Researcher: The target is the bacterial UPF0235 protein J4N63_11135, or possibly one domain of it, and the binder is a nanobody.

The target sequence is: MAQKTQKIRITARLQPRASRDELPGRNDEGTMRARVKAAPADGAANAALLKLLARRLGIAKSKVSLVSGARARNKIVEIEGVTEAVIRKIIRHEGRLK

The starting nanobody is: EVQLLESGGGEVQPGGSLRLSCAASGFTLGSYLMSWYRQAPGKQREWVSVIFDDGNTNYAESVKGRFTISRDNAKNTLYLQMSSLRAEDTAVYYCVRPSDPFILNPNSPGDYWGQGTLVTVKP

Folding the sequences together gives this model.
Amino acid sequence: MAQKTQKIRITARLQPRASRDELPGRNDEGTMRARVKAAPADGAANAALLKLLARRLGIAKSKVSLVSGARARNKIVEIEGVTEAVIRKIIRHEGRLK
Amino acid sequence: EVQLLESGGGEVQPGGSLRLSCAASGFTLGSYLMSWYRQAPGKQREWVSVIFDDGNTNYAESVKGRFTISRDNAKNTLYLQMSSLRAEDTAVYYCVRPSDPFILNPNSPGDYWGQGTLVTVKP
């Protein structure tokens, strides 16, 4: 069945207090790196991550939510309304690392 | 050859506990992101838990606080400690090494899956 997945879970590694908000590519384990200017306190970095992803995917912020890892650097994020192929394309186009 | 072999499933009363094991061969388990998935009768496979190569862990909301993922690198074995089991936890549980740790959805191309171990929680 060529099923269009409505909710997709991804792994992300978040770096707060970066010089800019960006998705620079994947780390050696294959997890998407995300950098945000926001500080880690009071959930600001988590909120910035979700906003960054929503902006890059061209979807509403309500379609991106944090499933797990609120207090950990490795996050599980749930994304609604885009395909896996679209999400993978975003990462490939942003990668200038290693 | 990469192989994953689950064991430890069985029947248990509601509120009971089980520990699932997954023996890995053909690779160093501790160097990879590893996951547990489950499939209840008539349902799609669902993600349960993940352990990253750095030891960080995450859980699906439905099992958080009741299940613990862990590993023993000396035995090259992944574990899922299940407690406070409920009828809705009845499923075949699968040990998985994702081919792409970025996406946690089931049926990703190139994933390595075990054959599964059945957990039955009596109604």

Where is the site?

Modeller: It spans the target's strands around R9, T11 and I76, a loop including R26 and E29, and a helix bearing E84, I87 and R88. Nothing here is measured: both the structures and the outcomes are computed predictions. Numbering runs sequentially along each chain, with no antibody scheme, and each trial is compared with the best design so far, the parent.

Researcher: Does I103Y, in the binder's CDR3, raise, lower or preserve binding?

Modeller: It sharply lowers predicted binding. I103 rests against the target's I8, E84 and R88, whereas the tyrosine variant cannot be placed reliably. Without a dependable pose, contacts cannot explain the loss. The starting design remains the parent.

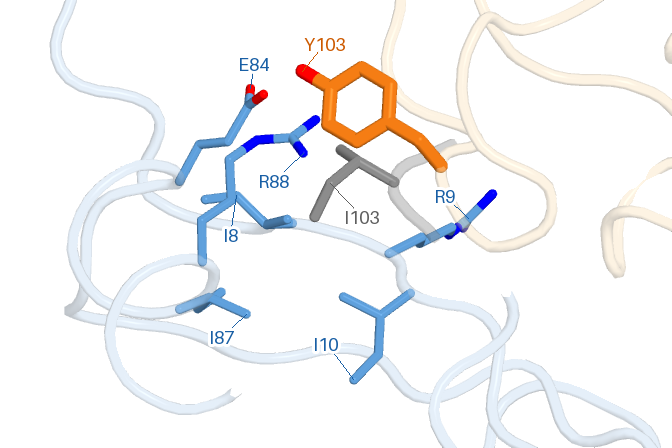
I103Y laid onto the parent's pose near target I8, E84 and R88, with the old side chain gray, the new one orange and target residues blue. These views use one predicted model apiece and draw its polar contacts as dashes; a bond that most other predictions lack is treated as absent in the text.

Researcher: If we swap in D53S and D54E in CDR2, does the binder hold on any differently?

Modeller: Yes, it is predicted to hold on better. D53 puts a negative charge beside the target's E29, while serine hydrogen-bonds to that residue, as the backbone of binder L33 now does. E54 keeps the hydrogen bond to target N74 and trades a salt bridge with R73 for one with R13, though it also lies near E29. Relieving repulsion at 53 plausibly helps, but neither substitution is isolated. Both carry forward.

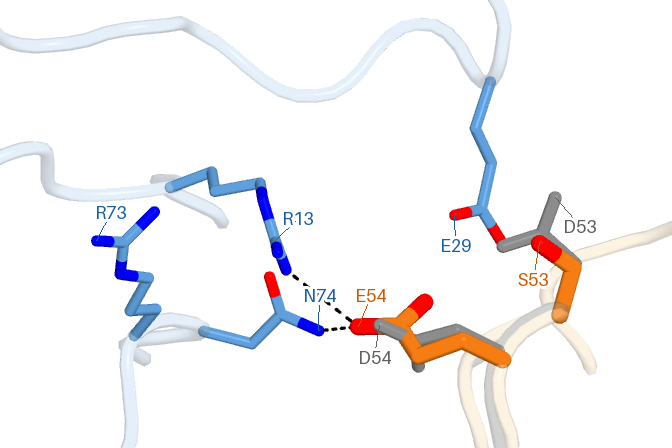
D53S and D54E with target R13, E29, R73 and N74.

Researcher: Should E54S in CDR2 with D100Y in CDR3 be considered a downgrade from this parent?

Modeller: Yes, a predicted downgrade. E54 forms a salt bridge with target R13, and D100 with R26 and R88. Serine instead hydrogen-bonds to target E29, and tyrosine lies against R88. Losing the charge pairs is a likely cost, though it cannot be divided between the substitutions.

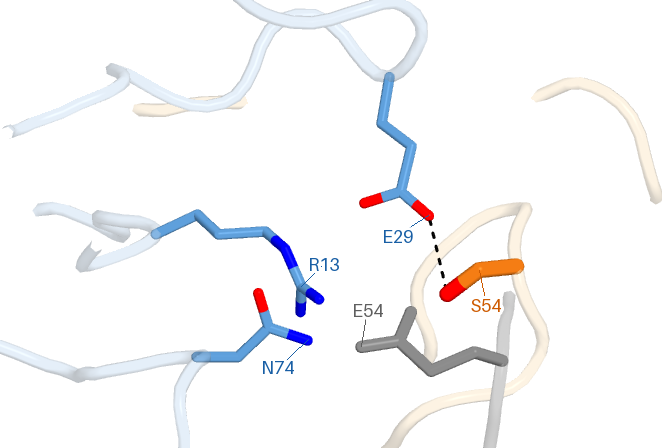
E54S with target R13, E29 and N74.

Researcher: Is binding enhanced by F52T in CDR2 together with D100E?

Modeller: No, it is greatly diminished in the prediction. The F52 ring covers target T11, E29 and N74, while threonine finds no lasting contact. The longer E100 keeps the salt bridge to target R26 but only leans on R88. Either change could be responsible.

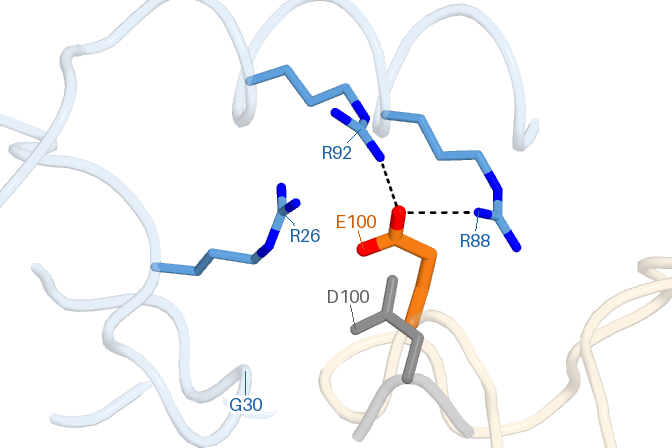
D100E with target R26, G30, R88 and R92.

Researcher: Does L33Y, in CDR1, raise, lower or preserve binding?

Modeller: It lowers modelled binding a great deal. L33 touches target E29 and hydrogen-bonds to it through the backbone. The tyrosine variant has no trustworthy pose, so a poor fit for the larger ring is only a guess.

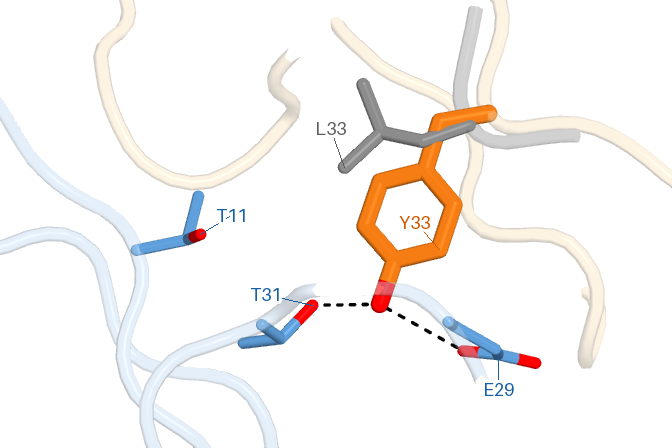
L33Y with target T11, E29 and T31.

Researcher: With Y59F in CDR2 and I103R swapped in, does the binder's hold change?

Modeller: Yes, it is expected to lose much of its hold. F59 makes a backbone hydrogen bond to target S68, which tyrosine only grazes. R103 forms a salt bridge with target E84, but isoleucine's packing against R88 disappears, as does the hydrogen bond from binder N105 to E84. The substitutions are not separated, but a new salt bridge evidently guarantees nothing.

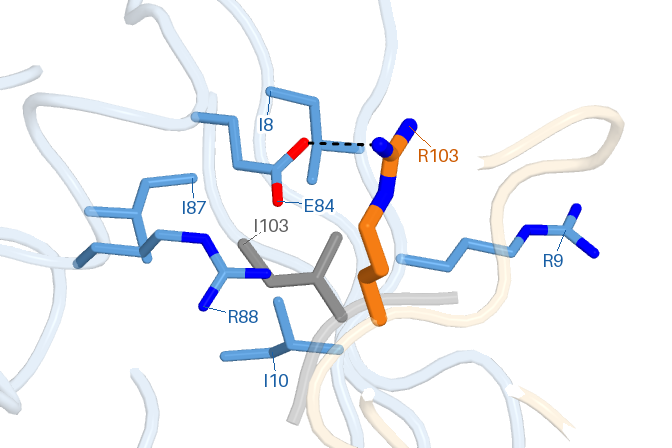
I103R with target I8, I10, E84 and R88.

Researcher: Is I103F a downgrade from the parent?

Modeller: No, a predicted upgrade. In the parent, isoleucine contacts target E84 and R88. Phenylalanine keeps both and also reaches I8, I10 and I87, while binder S108 gains a hydrogen bond to E84. The ring appears to fill a hydrophobic recess between strand and helix, where tyrosine's hydroxyl may be unwelcome. F103 joins the parent.

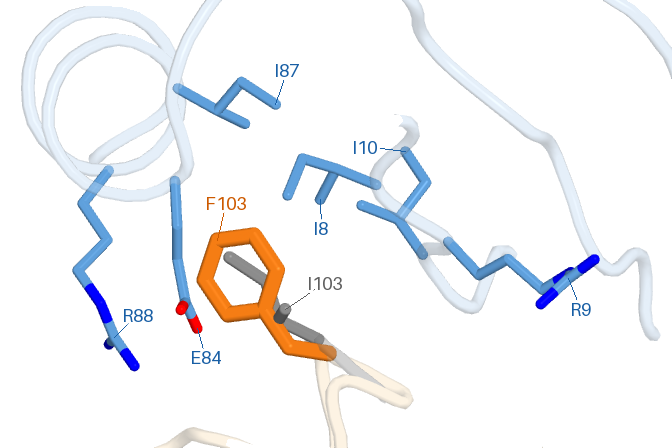
I103F with target I8, I10, E84, I87 and R88.

Researcher: Does N105L, in CDR3, enhance binding?

Modeller: No, computed binding is much diminished. N105 hydrogen-bonds to target E84, whereas leucine can only rest against it, and the bond from binder S108 to E84 goes too. That carboxylate probably prefers a polar partner to a greasy one of similar size.

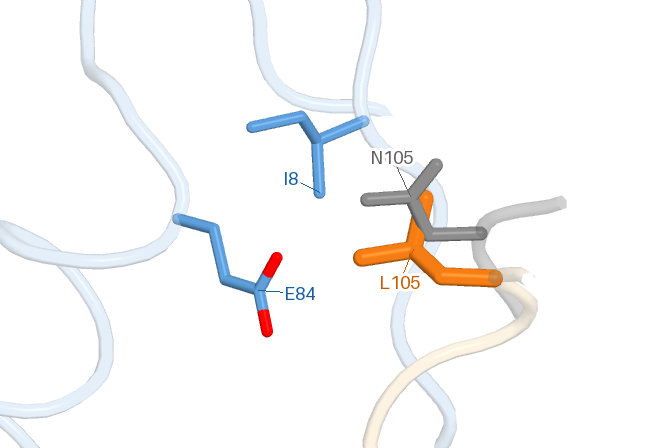
N105L with target I8 and E84.

Researcher: Does F103M raise, lower or preserve binding?

Modeller: It lowers predicted binding. Methionine still touches target I10, E84, I87 and R88 but no longer reaches I8, and binder S108 loses its bond to E84. A flexible hydrophobic chain seems to fill this space less completely than the ring.

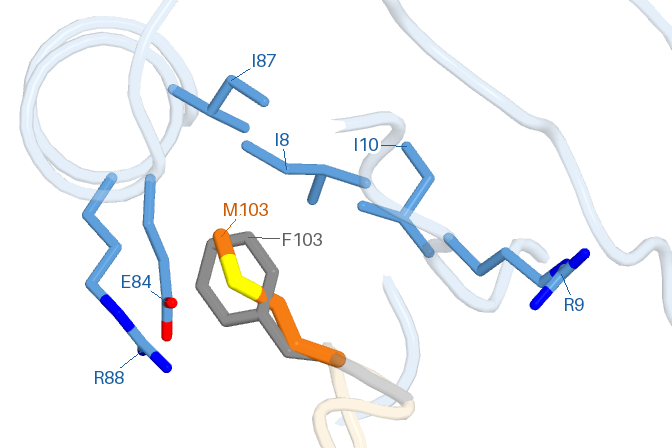
F103M with target I8, I10, E84, I87 and R88.

Researcher: If we swap in L33M in CDR1 and N58V in CDR2, is the hold any different?

Modeller: Yes, the modelled hold is far weaker. Residue 33 leaves target E29 for T11, and binder S53 loses its backbone bond to E29. Valine preserves N58's packing against target S68 and I76, but lacks its hydrogen bonds to S68 and the backbone of N74. Both positions give up polar contacts, so neither can be blamed alone.

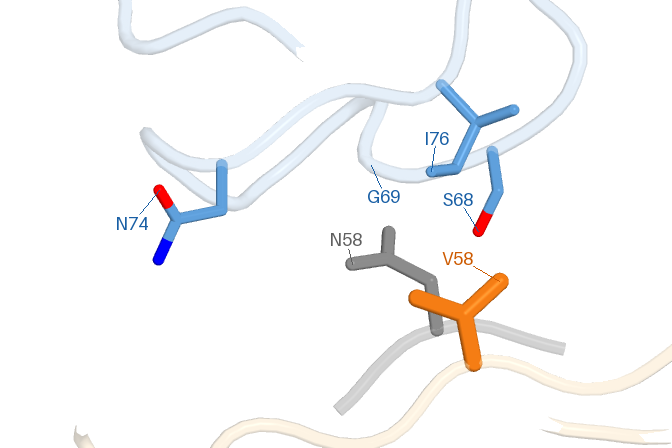
N58V with target S68, G69, N74 and I76.

Researcher: Should P101N with N105V, both in CDR3, count as a downgrade?

Modeller: Yes, a large one in the prediction. N101 keeps proline's backbone bond to target T11 and adds bonds to E29, but binder L33 and S53 lose their backbone bonds to E29. V105 touches target I8 in place of asparagine's hydrogen bond to E84. That lost bond, the rearrangement around E29 or the loss of proline's rigidity could each matter.

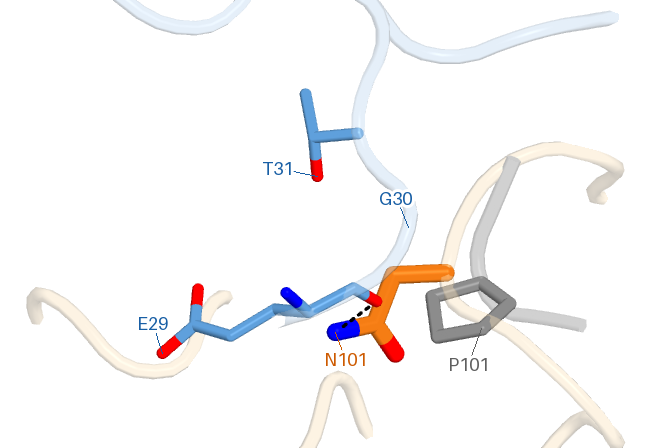
P101N with target E29, G30 and T31.

Researcher: Is binding enhanced by L33Y now that the parent carries F103?

Modeller: No, it is predicted to be greatly diminished. Here tyrosine hydrogen-bonds to target T31, but leucine's contacts with E29 vanish, along with binder S53's backbone bond to E29. Methionine also leaves E29, which suggests that leucine helps seat this target loop.

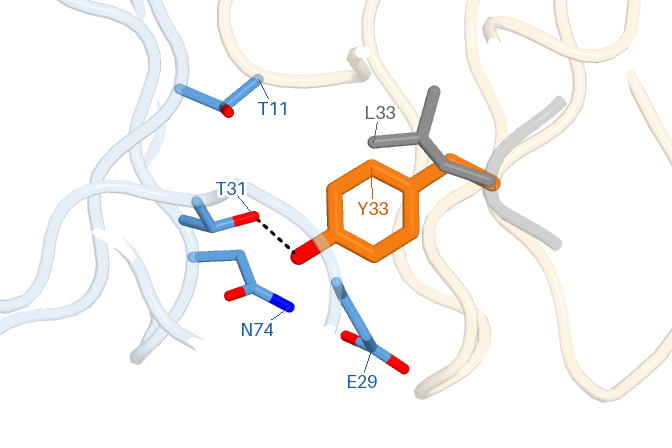
L33Y with target T11, E29, T31 and N74.

Researcher: Do F102Y and F103Y together, in CDR3, raise, lower or preserve binding?

Modeller: They lower expected binding severely. In the parent, F102 sits among target I10, R26, M32, I87 and I91, next to the recess holding F103. The double variant has no dependable placement. Burying hydroxyls among nonpolar side chains may be costly, but no contacts are available to confirm that.

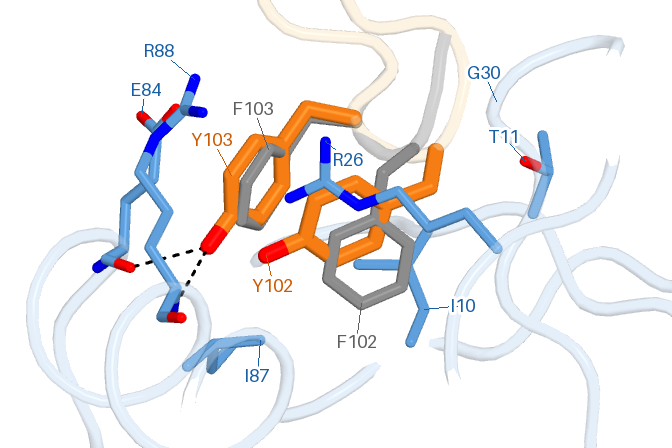
F102Y and F103Y with target I10, R26, E84, I87 and R88.

Researcher: Does the binder hold on differently with F103Q?

Modeller: Yes, it is predicted to hold far less well. Of the ring's target partners, glutamine retains only E84, and binder N105 and S108 both stop hydrogen-bonding to that residue. A polar amide appears to be a poor match for the isoleucines lining the recess.

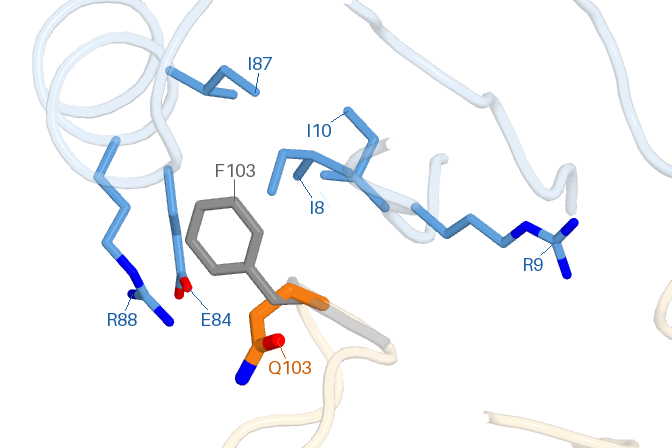
F103Q with target I8, I10, E84, I87 and R88.

Researcher: Would F102L be a downgrade from the parent?

Modeller: No, a computed upgrade. Leucine keeps the packing against target I10, R26, M32 and I91 and the backbone pairing with T11, giving up I87. Elsewhere, binder N56 gains a hydrogen bond to target N74, while S108 loses its bond to E84. The smaller side chain may fit more comfortably beside F103, though the contacts do not clearly explain the gain. L102 carries forward.

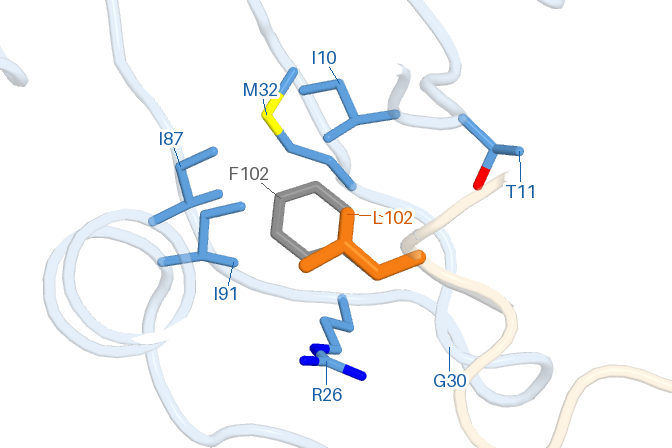
F102L with target I10, T11, R26, M32, I87 and I91.

Researcher: Is binding enhanced by D100I?

Modeller: No, predicted binding drops steeply. Aspartate pairs with both R26 and R88 of the target, while isoleucine merely brushes R88. This trial changes position 100 alone, giving the clearest sign that a negative charge belongs between those arginines.

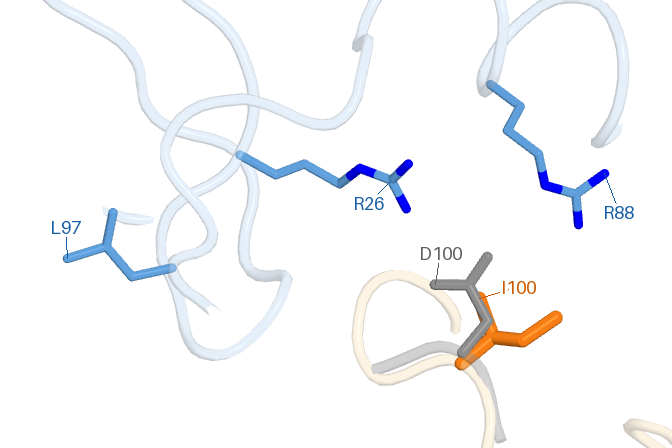
D100I with target R26, R88 and L97.

Researcher: Does L102H raise, lower or preserve binding?

Modeller: It lowers modelled binding substantially. Histidine keeps the backbone pairing with target T11 and adds hydrogen bonds to R26 and the backbone of G30, but loses leucine's contact with I10 and M32. The polar bonds apparently cannot repay the lost hydrophobic packing.

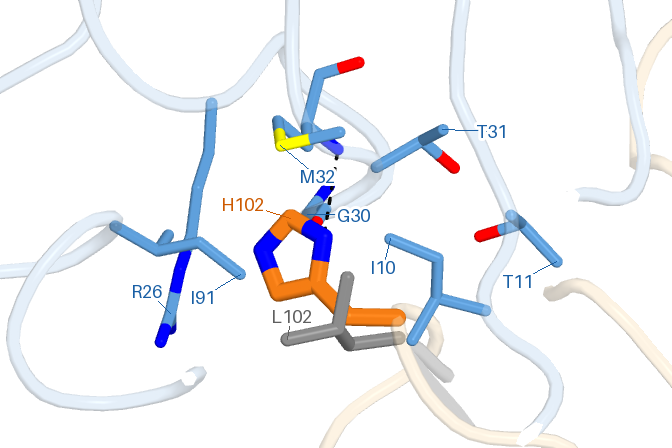
L102H with target I10, T11, R26, G30 and M32.

Researcher: If we swap in S53K, does the hold change?

Modeller: Not really; the predicted hold is about the same. Lysine keeps the backbone bond to target E29 and adds a salt bridge with D28. However, serine's side-chain bond to E29 goes, as does the backbone bond from binder L33. Gains and losses may cancel, and the parent keeps S53.

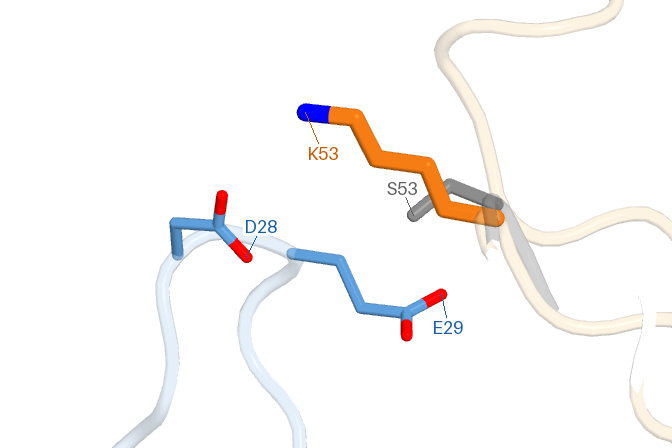
S53K with target D28 and E29.

Researcher: Should F103V be considered a downgrade?

Modeller: Yes, a predicted downgrade. Valine touches target E84 and R88 but misses I8, I10 and I87, and binder L102 also loses contact with I10. It is nonpolar but probably too short for the recess.

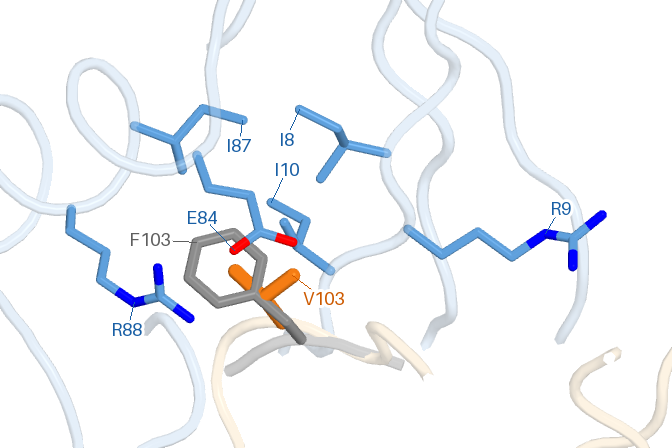
F103V with target I8, I10, E84, I87 and R88.

Researcher: Which design ranks best overall?

Modeller: The one carrying D53S, D54E, F102L and I103F. It is predicted to bind far better than the start, and its interface is modelled with confidence.

Its sequence is: EVQLLESGGGEVQPGGSLRLSCAASGFTLGSYLMSWYRQAPGKQREWVSVIFSEGNTNYAESVKGRFTISRDNAKNTLYLQMSSLRAEDTAVYYCVRPSDPLFLNPNSPGDYWGQGTLVTVKP

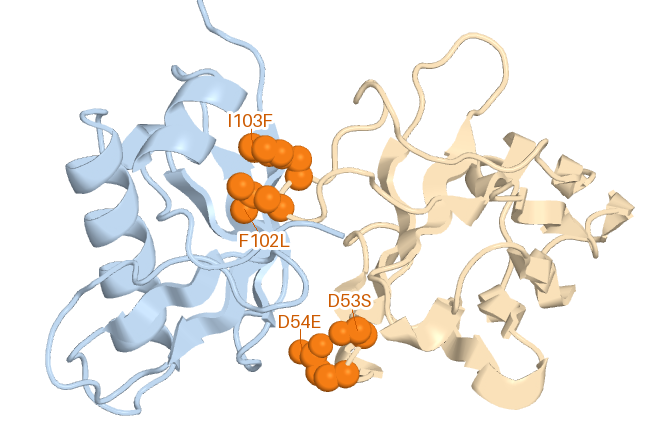
The whole final complex, with the target pale blue, the binder pale orange and side chains that differ from the start as orange spheres.

Researcher: What does this target want from a binder?

Modeller: The predictions favor a hydrophobic CDR3 core, with the backbones of binder L102 and L104 paired to the target strand at T11 and R9. Leucine is preferred to phenylalanine at 102. At 103, phenylalanine outranks isoleucine, methionine and valine, apparently by spanning the gap between strand and helix.

Around that core, they favor matched polar groups: binder D100 between target R26 and R88, and binder N105 bonding to target E84. Near the target's acidic loop they favor leucine at 33 and serine or lysine at 53, alongside E54 reaching target R13. The binder's F52 ring, N58 amide and P101 also look worth keeping, although the evidence comes only from paired substitutions.

The predictions argue against polar side chains at 102 or 103, tyrosine at 33, nonpolar replacements at 100 or 105, and probably an acid at 53. Extra hydrogen bonds or salt bridges are not favored when they come at the expense of the core's packing.